The binder covers a largely hydrophobic, helical surface of its target, together with a neighbouring strand and loop, with charged residues around the rim. The target is a Brassica protein containing a ubiquitin-like protease family profile domain, and the sequence here may be just one domain of it. The binder is a nanobody. All structures and binding outcomes below come from computation, and none has been measured.

Target sequence: MKEVQKVYTPMIWADRHWVGLAIDFRAGHVDILDLLPSLYDEEDVQRFLRPILQMLPYLIRYLVKNNSRDLSPFTCQRRTGTYENTRSGDCGPVCAKFMELHLFGDPYPHMSGLTDGMVDKFRQQYAMEAYKTIVLPSYY

Starting nanobody: QVQLQESGGGLVQAGGSLRLSCAASGNISGLGLMGWYRQAPGKEREFVAAITLSGNTVYADSVKGRFTISRDNAKNTVYLQMNSLKPEDTAVYYCASILTGYWGQGTQVTVSS

Predicted complex (target, then binder):
Amino acid sequence: MKEVQKVYTPMIWADRHWVGLAIDFRAGHVDILDLLPSLYDEEDVQRFLRPILQMLPYLIRYLVKNNSRDLSPFTCQRRTGTYENTRSGDCGPVCAKFMELHLFGDPYPHMSGLTDGMVDKFRQQYAMEAYKTIVLPSYY
Amino acid sequence: QVQLQESGGGLVQAGGSLRLSCAASGNISGLGLMGWYRQAPGKEREFVAAITLSGNTVYADSVKGRFTISRDNAKNTVYLQMNSLKPEDTAVYYCASILTGYWGQGTQVTVSS
């Protein structure tokens, strides 16, 4: 187990809308990577996030032997200025790409600079990588 | 589409025990990380315990050693065994699917002195 400072996980809202969570354990903060922020207002977002925000301080104490004295809930905020996507079926791939870009410090093309055409390309790429993972190892 | 139904609440004397259940129905495919939360009158809802799909657990300090969270994946049900109950444990207890943001309706637990 390494010293974990950030964790990335998808979260599904209302069984239909995927968002990415970038959890910063050092800051006690969660960036929400939402590809369609007009779908839910901030009250909805807080309701969705409250369980995990309240649990995370206790989870850190299990992961880090040095006890944290601060058991206050983590804070959260939706990241602004990102590419917005309304096409049906795109939220999984876009969510995965947002988390990847965020992990590496938002390099080119940036979360703001994605286009539908880029999404089409990396959806194809993600499908090929899953195929290689599932099928090719079976030959060895 | 997930429905979470709590049961097992009630009135109990200090030092007693209760077992809460949370039955999940509907689209349960996303139900991995489950938890119990509670809210006393006039206070904010607070974390009690969580359990992963594989059975790993996390507890709030105030209940550690007295409460046990468990799950039966075949029945899609999560439990909270509450022993050595104190008046301070009096609250509405809520089940939650933590990574989907769904809550149950709550069940009242009252511990009399």

Numbering runs sequentially along each chain, not by an antibody scheme. At the start, the binder's framework residues Tyr37, Phe47 and Trp103, with Val58 of CDR2 and Ile98 of CDR3, lie along the target's helical stretch from Pro51 to Tyr62. Each trial modifies the reference, meaning the best design so far, and is compared with it.

What does L33Y do in CDR1, where the binder's leucine only grazes target Met55? Predicted binding stays about the same, and the change is dropped. The tyrosine rests more fully against Met55, as a larger ring can, but the extra contact apparently adds little.

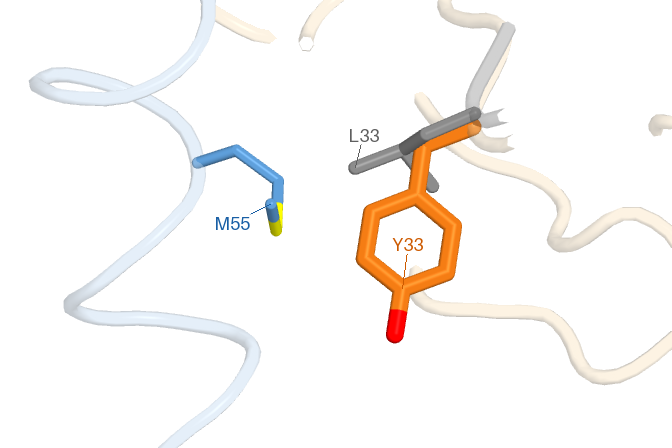
L33Y beside target Met55, with the old side chain in gray, the new one in orange and the target in blue. Dashes in these pictures mark polar contacts in a single prediction; some don't hold up in repeat predictions, and the text doesn't count them.

What about N27R, at a CDR1 asparagine in faint contact with target Asp15? This is predicted to leave binding much as it is, so Asn27 stays. The arginine lies against Asp15 and hydrogen bonds to its backbone, while binder Val2 and Leu99 gain backbone hydrogen bonds to target Asp15 and Ile12, respectively. Despite the opposite charges, no salt bridge appears, and the new bonds may do little more than replace bonds to water.

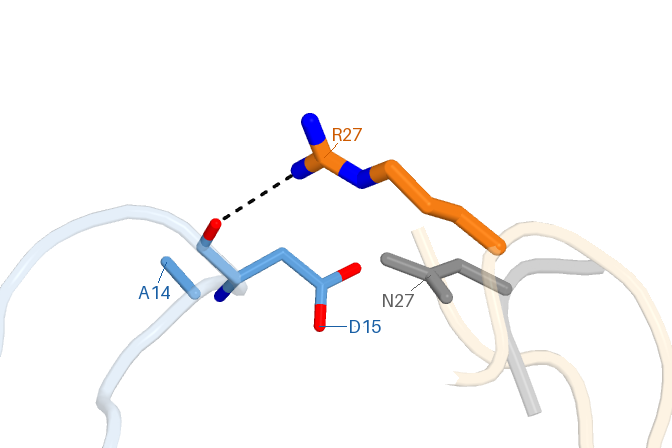
N27R with target Ala14 and Asp15.

How do V58T in CDR2 and L99I in CDR3 fare together? Binder Val58 sits against target Tyr58, Leu59 and Tyr62, while Leu99 skims target Met11, Ile12 and Ile52. The pair is predicted to impair binding severely and is discarded. The complex cannot be modelled reliably, so there are no new contacts to read. Threonine may put a hydroxyl into a greasy patch, or isoleucine's branching near the backbone may disturb CDR3, but neither change is tested alone.

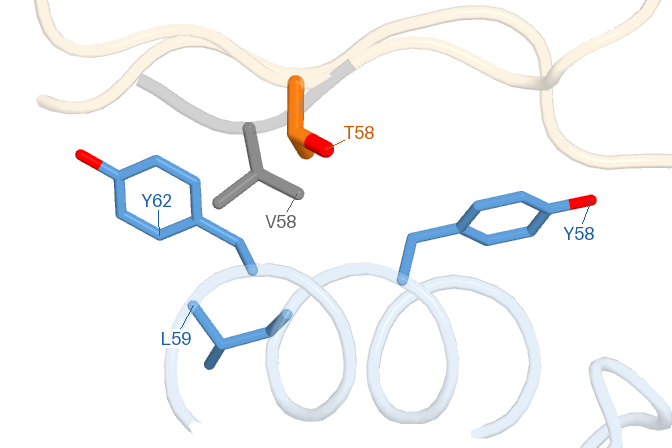
V58T with target Tyr58, Leu59 and Tyr62.

What happens with V58M and Y59V, both in CDR2? Binder Val58 meets that same patch, and binder Tyr59 hydrogen bonds through its backbone to target Tyr62. No clear change in binding is predicted, and neither change is kept. Methionine preserves the contacts at position 58, while Val59 lacks the hydrogen bond and only brushes target Tyr58 and Arg61. Among other shifts, binder Glu44 gains a salt bridge to target Arg50, and binder Phe47 leaves target Gln54. Gains and losses may cancel.

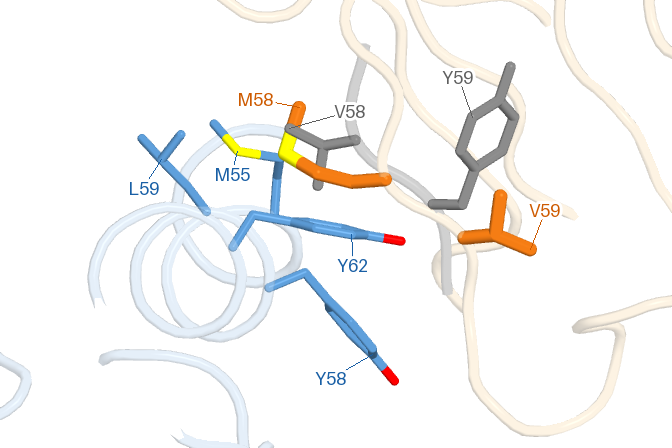
V58M and Y59V with target Met55, Tyr58, Leu59 and Tyr62.

What follows from T52L, at a CDR2 threonine with no lasting target contact? It is predicted to improve binding, and this design becomes the reference. The leucine reaches target Leu59, although binder Ala96 loses contact with target Pro51. A longer, nonpolar side chain plausibly covers more of the hydrophobic helix.

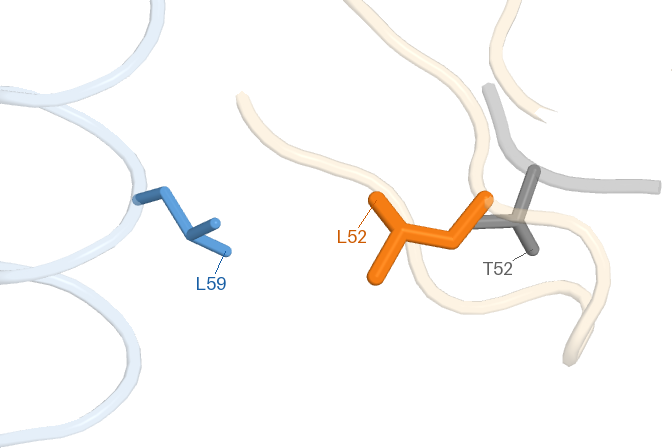
T52L with target Leu59.

And V58L, where the binder's CDR2 valine still rests on target Tyr58, Leu59 and Tyr62? Leucine is predicted to improve binding and joins T52L in the reference. It keeps those partners and adds target Met55. Binder Ala96 also returns to target Pro51, and binder Tyr102 and Trp103 gain hydrogen bonds to the backbones of target Asp15 and Arg47. Leucine probably fills the patch better than valine. Shape may matter as well as length, since methionine brought no gain, though it came with a second change.

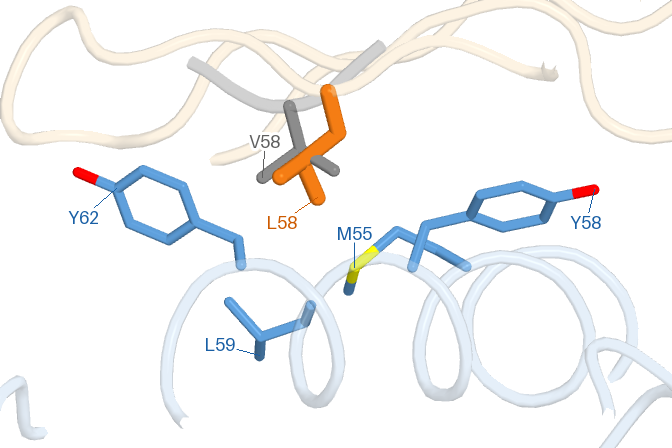
V58L with target Met55, Tyr58, Leu59 and Tyr62.

What if L58V is combined with G101A in CDR3? Binder Leu58 covers the patch just described, and Gly101 lightly touches target Met11, Arg47, Phe48 and Pro51. Binding is predicted to be about equal, so the reference stands. Val58 gives up target Met55, while Ala101 settles against target Phe48. Other contacts shift too, with binder Leu99 and Thr100 engaging target Ile12. Since leucine outperformed valine on its own, the alanine may be making up the loss.

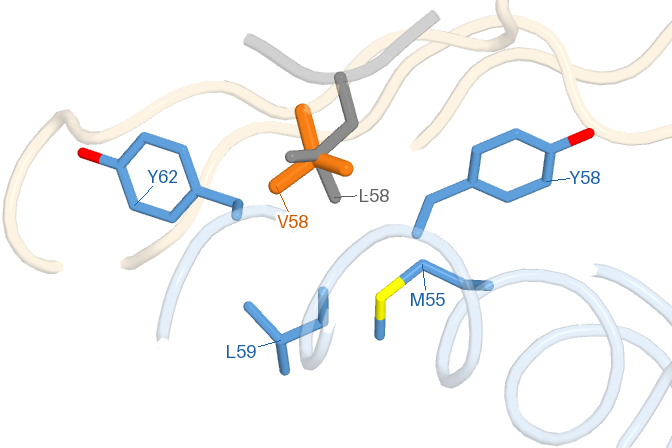
L58V with target Met55, Tyr58, Leu59 and Tyr62.

How does G101E affect that same lightly engaged CDR3 glycine site? It makes little difference to predicted binding and is set aside. The glutamate lies against target Met11 and Phe48, and binder Glu44 pairs with target Arg50. However, binder Leu52 leaves target Leu59 and Tyr62, binder Tyr37 leaves target Gln54, and binder Lys64 nears the like-charged target Arg61. Filling the space may help, with the benefit offset by those shifts or by placing a charge among nonpolar groups.

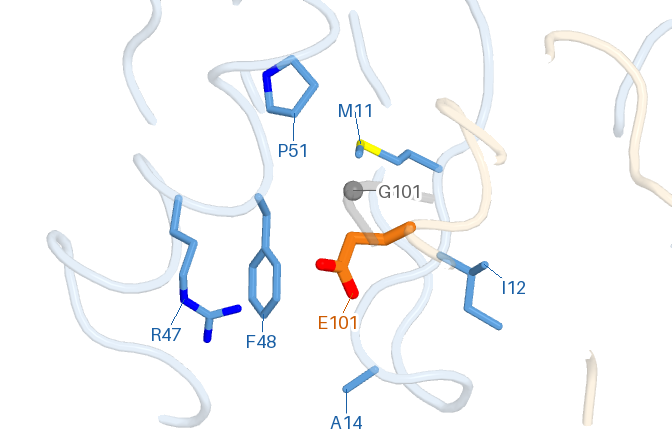
G101E with nearby target residues, including Met11, Arg47, Phe48 and Pro51.

What does I98F do in CDR3, where isoleucine nestles against target Pro51, Ile52 and Met55? The change is predicted neither to improve nor to impair binding, and Ile98 remains. Phenylalanine holds target Pro51 and Met55 but loses Ile52, while binder Leu99 gains a backbone hydrogen bond with target Ile12. The ring seems to be accommodated without fitting any better.

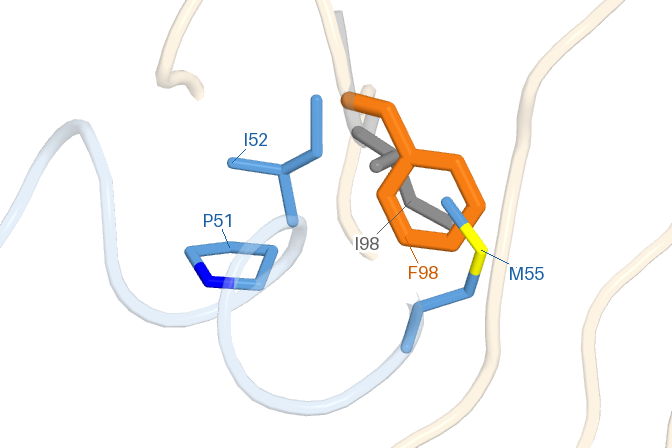
I98F with target Pro51, Ile52 and Met55.

What comes of two prolines, L33P in CDR1 and G101P in CDR3? Binder Leu33 grazes target Met55, and Gly101 has only its faint contacts around target Met11 and Phe48. Together they are predicted to improve binding, and both enter the reference. Pro101 fits against target Met11, Trp13 and Phe48, whereas Pro33 makes no persistent contact. Binder Ala50 and Leu99 gain contacts with target Met55 and Ile52, respectively, and binder Leu52 loses target Leu59 and Tyr62. Proline's uncharged ring suits aromatic neighbours and may stiffen CDR3. Still, Pro33 could help by reshaping CDR1, so the credit belongs to the pair.

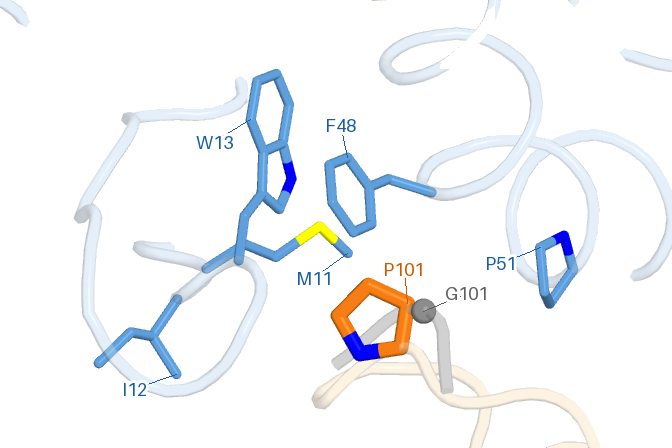
G101P with target Met11, Ile12, Trp13, Phe48 and Pro51.

What is the effect of G32E, at a CDR1 glycine with no regular partner on the target? Predicted binding holds level, and the glycine is retained. The glutamate finds no partner either, probably because it lies too far away, and binder Leu99 slips off target Ile52.

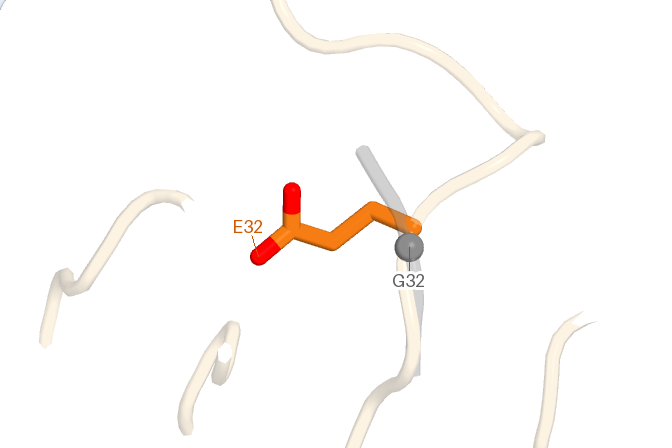
G32E, with no target residue close enough to be drawn.

How does Y59L fare in CDR2, where the tyrosine's backbone now hydrogen bonds to target Arg61? The prediction is essentially unchanged binding, and the reference stays. Leucine makes the same bond, which is understandable because backbone atoms supply it.

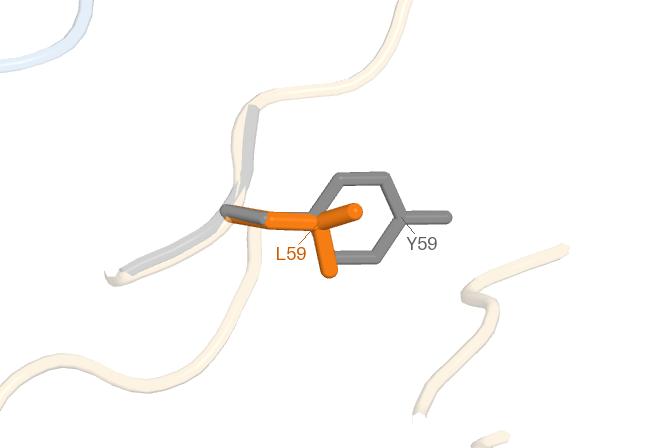
Y59L, shown without target residues because none is near enough.

And Y59F, which removes only the hydroxyl from that backbone-bonded tyrosine? Binding is again expected to be similar, so binder Tyr59 is kept. The bond to target Arg61 persists. Taken with the leucine result, this suggests that neither the hydroxyl nor the ring contributes much to the interface.

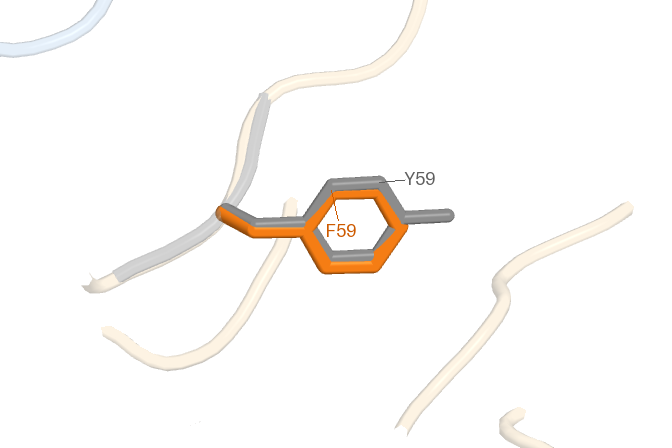
Y59F, with no target residue within drawing range.

What does L53S bring, at a CDR2 leucine that does not consistently touch the target? It leaves predicted binding about where it is and is not adopted. Serine also stays clear of the target, so trading a greasy side chain for a small polar one probably matters little here.

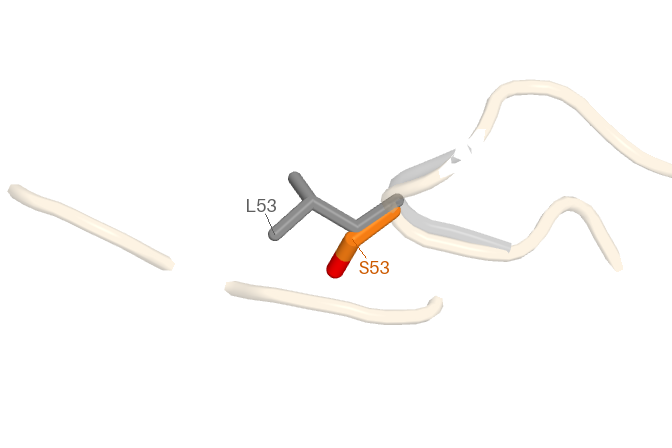
L53S, with no target residue near enough to show.

What happens with L99M in CDR3, where leucine leans on target Ile52? No appreciable gain or loss in binding is predicted, and Leu99 stays. Methionine keeps that contact and extends to target Met11. The cost of ordering a more flexible side chain may offset the added reach.

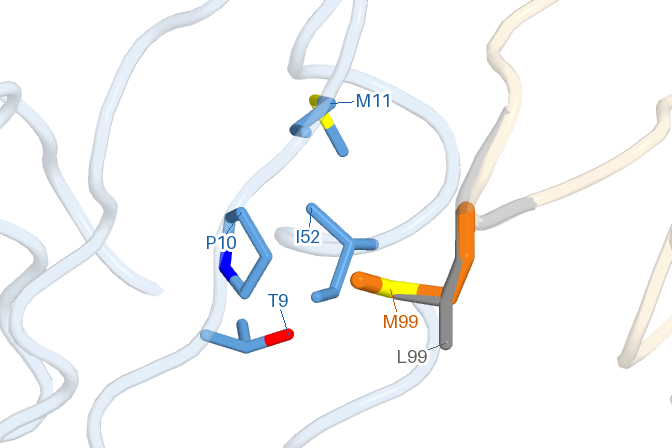
L99M with target Thr9, Pro10, Met11 and Ile52.

What about I98V, shortening the CDR3 side chain that meets target Pro51, Ile52 and Met55? This design is predicted to bind about as well as the reference and does not replace it. Valine retains the same partners, suggesting that isoleucine's extra carbon is dispensable.

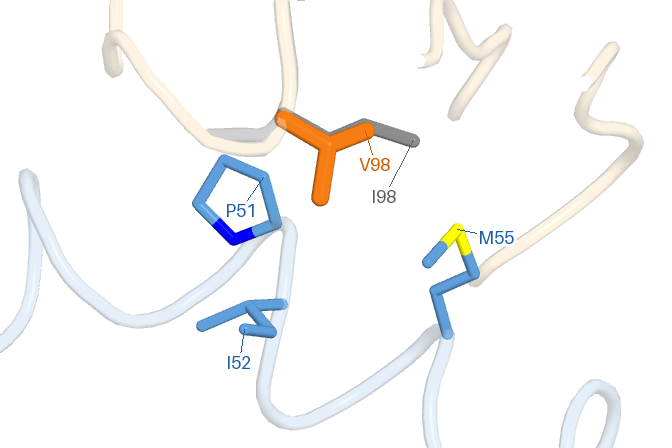
I98V with target Pro51, Ile52 and Met55.

The best design overall carries L33P, T52L, V58L and G101P. Together these changes are predicted to improve binding greatly over the start, although confidence in the modelled interface is only moderate.

Final nanobody: QVQLQESGGGLVQAGGSLRLSCAASGNISGLGPMGWYRQAPGKEREFVAAILLSGNTLYADSVKGRFTISRDNAKNTVYLQMNSLKPEDTAVYYCASILTPYWGQGTQVTVSS

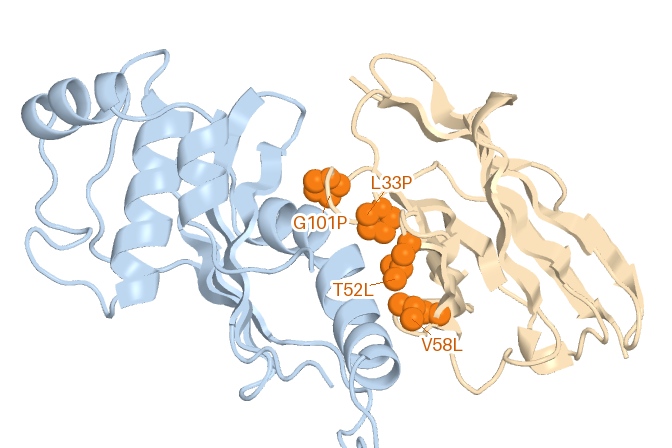
The whole final complex, with the target in pale blue, the binder in pale orange and the side chains that differ from the start as orange spheres.

For this target, the predictions favor close nonpolar coverage of the helical face and the strand beside it. Binder Tyr37, Phe47, Ile98 and Trp103 cover the region from target Pro51 to Tyr58, and binder Asp61 forms a salt bridge with target Arg61, though the trials leave the framework positions untested. The clearest preference is for leucine at binder position 58, against target Met55, Tyr58, Leu59 and Tyr62. Leucine is also favored over threonine at binder position 52, although its direct contacts do not survive in the final model. Proline at 101, adopted together with proline at 33, covers target Met11, Trp13 and Phe48.

Binder positions 98 and 99 accept more than one hydrophobic side chain, and position 59 appears to act through its backbone. The predictions give no reason to add the charges tried at 27, 32 and 101, or the aromatic bulk tried at 33 and 98. They argue most strongly against combining V58T with L99I, so the cautious choice is to keep position 58 hydrophobic and to use leucine or methionine at 99.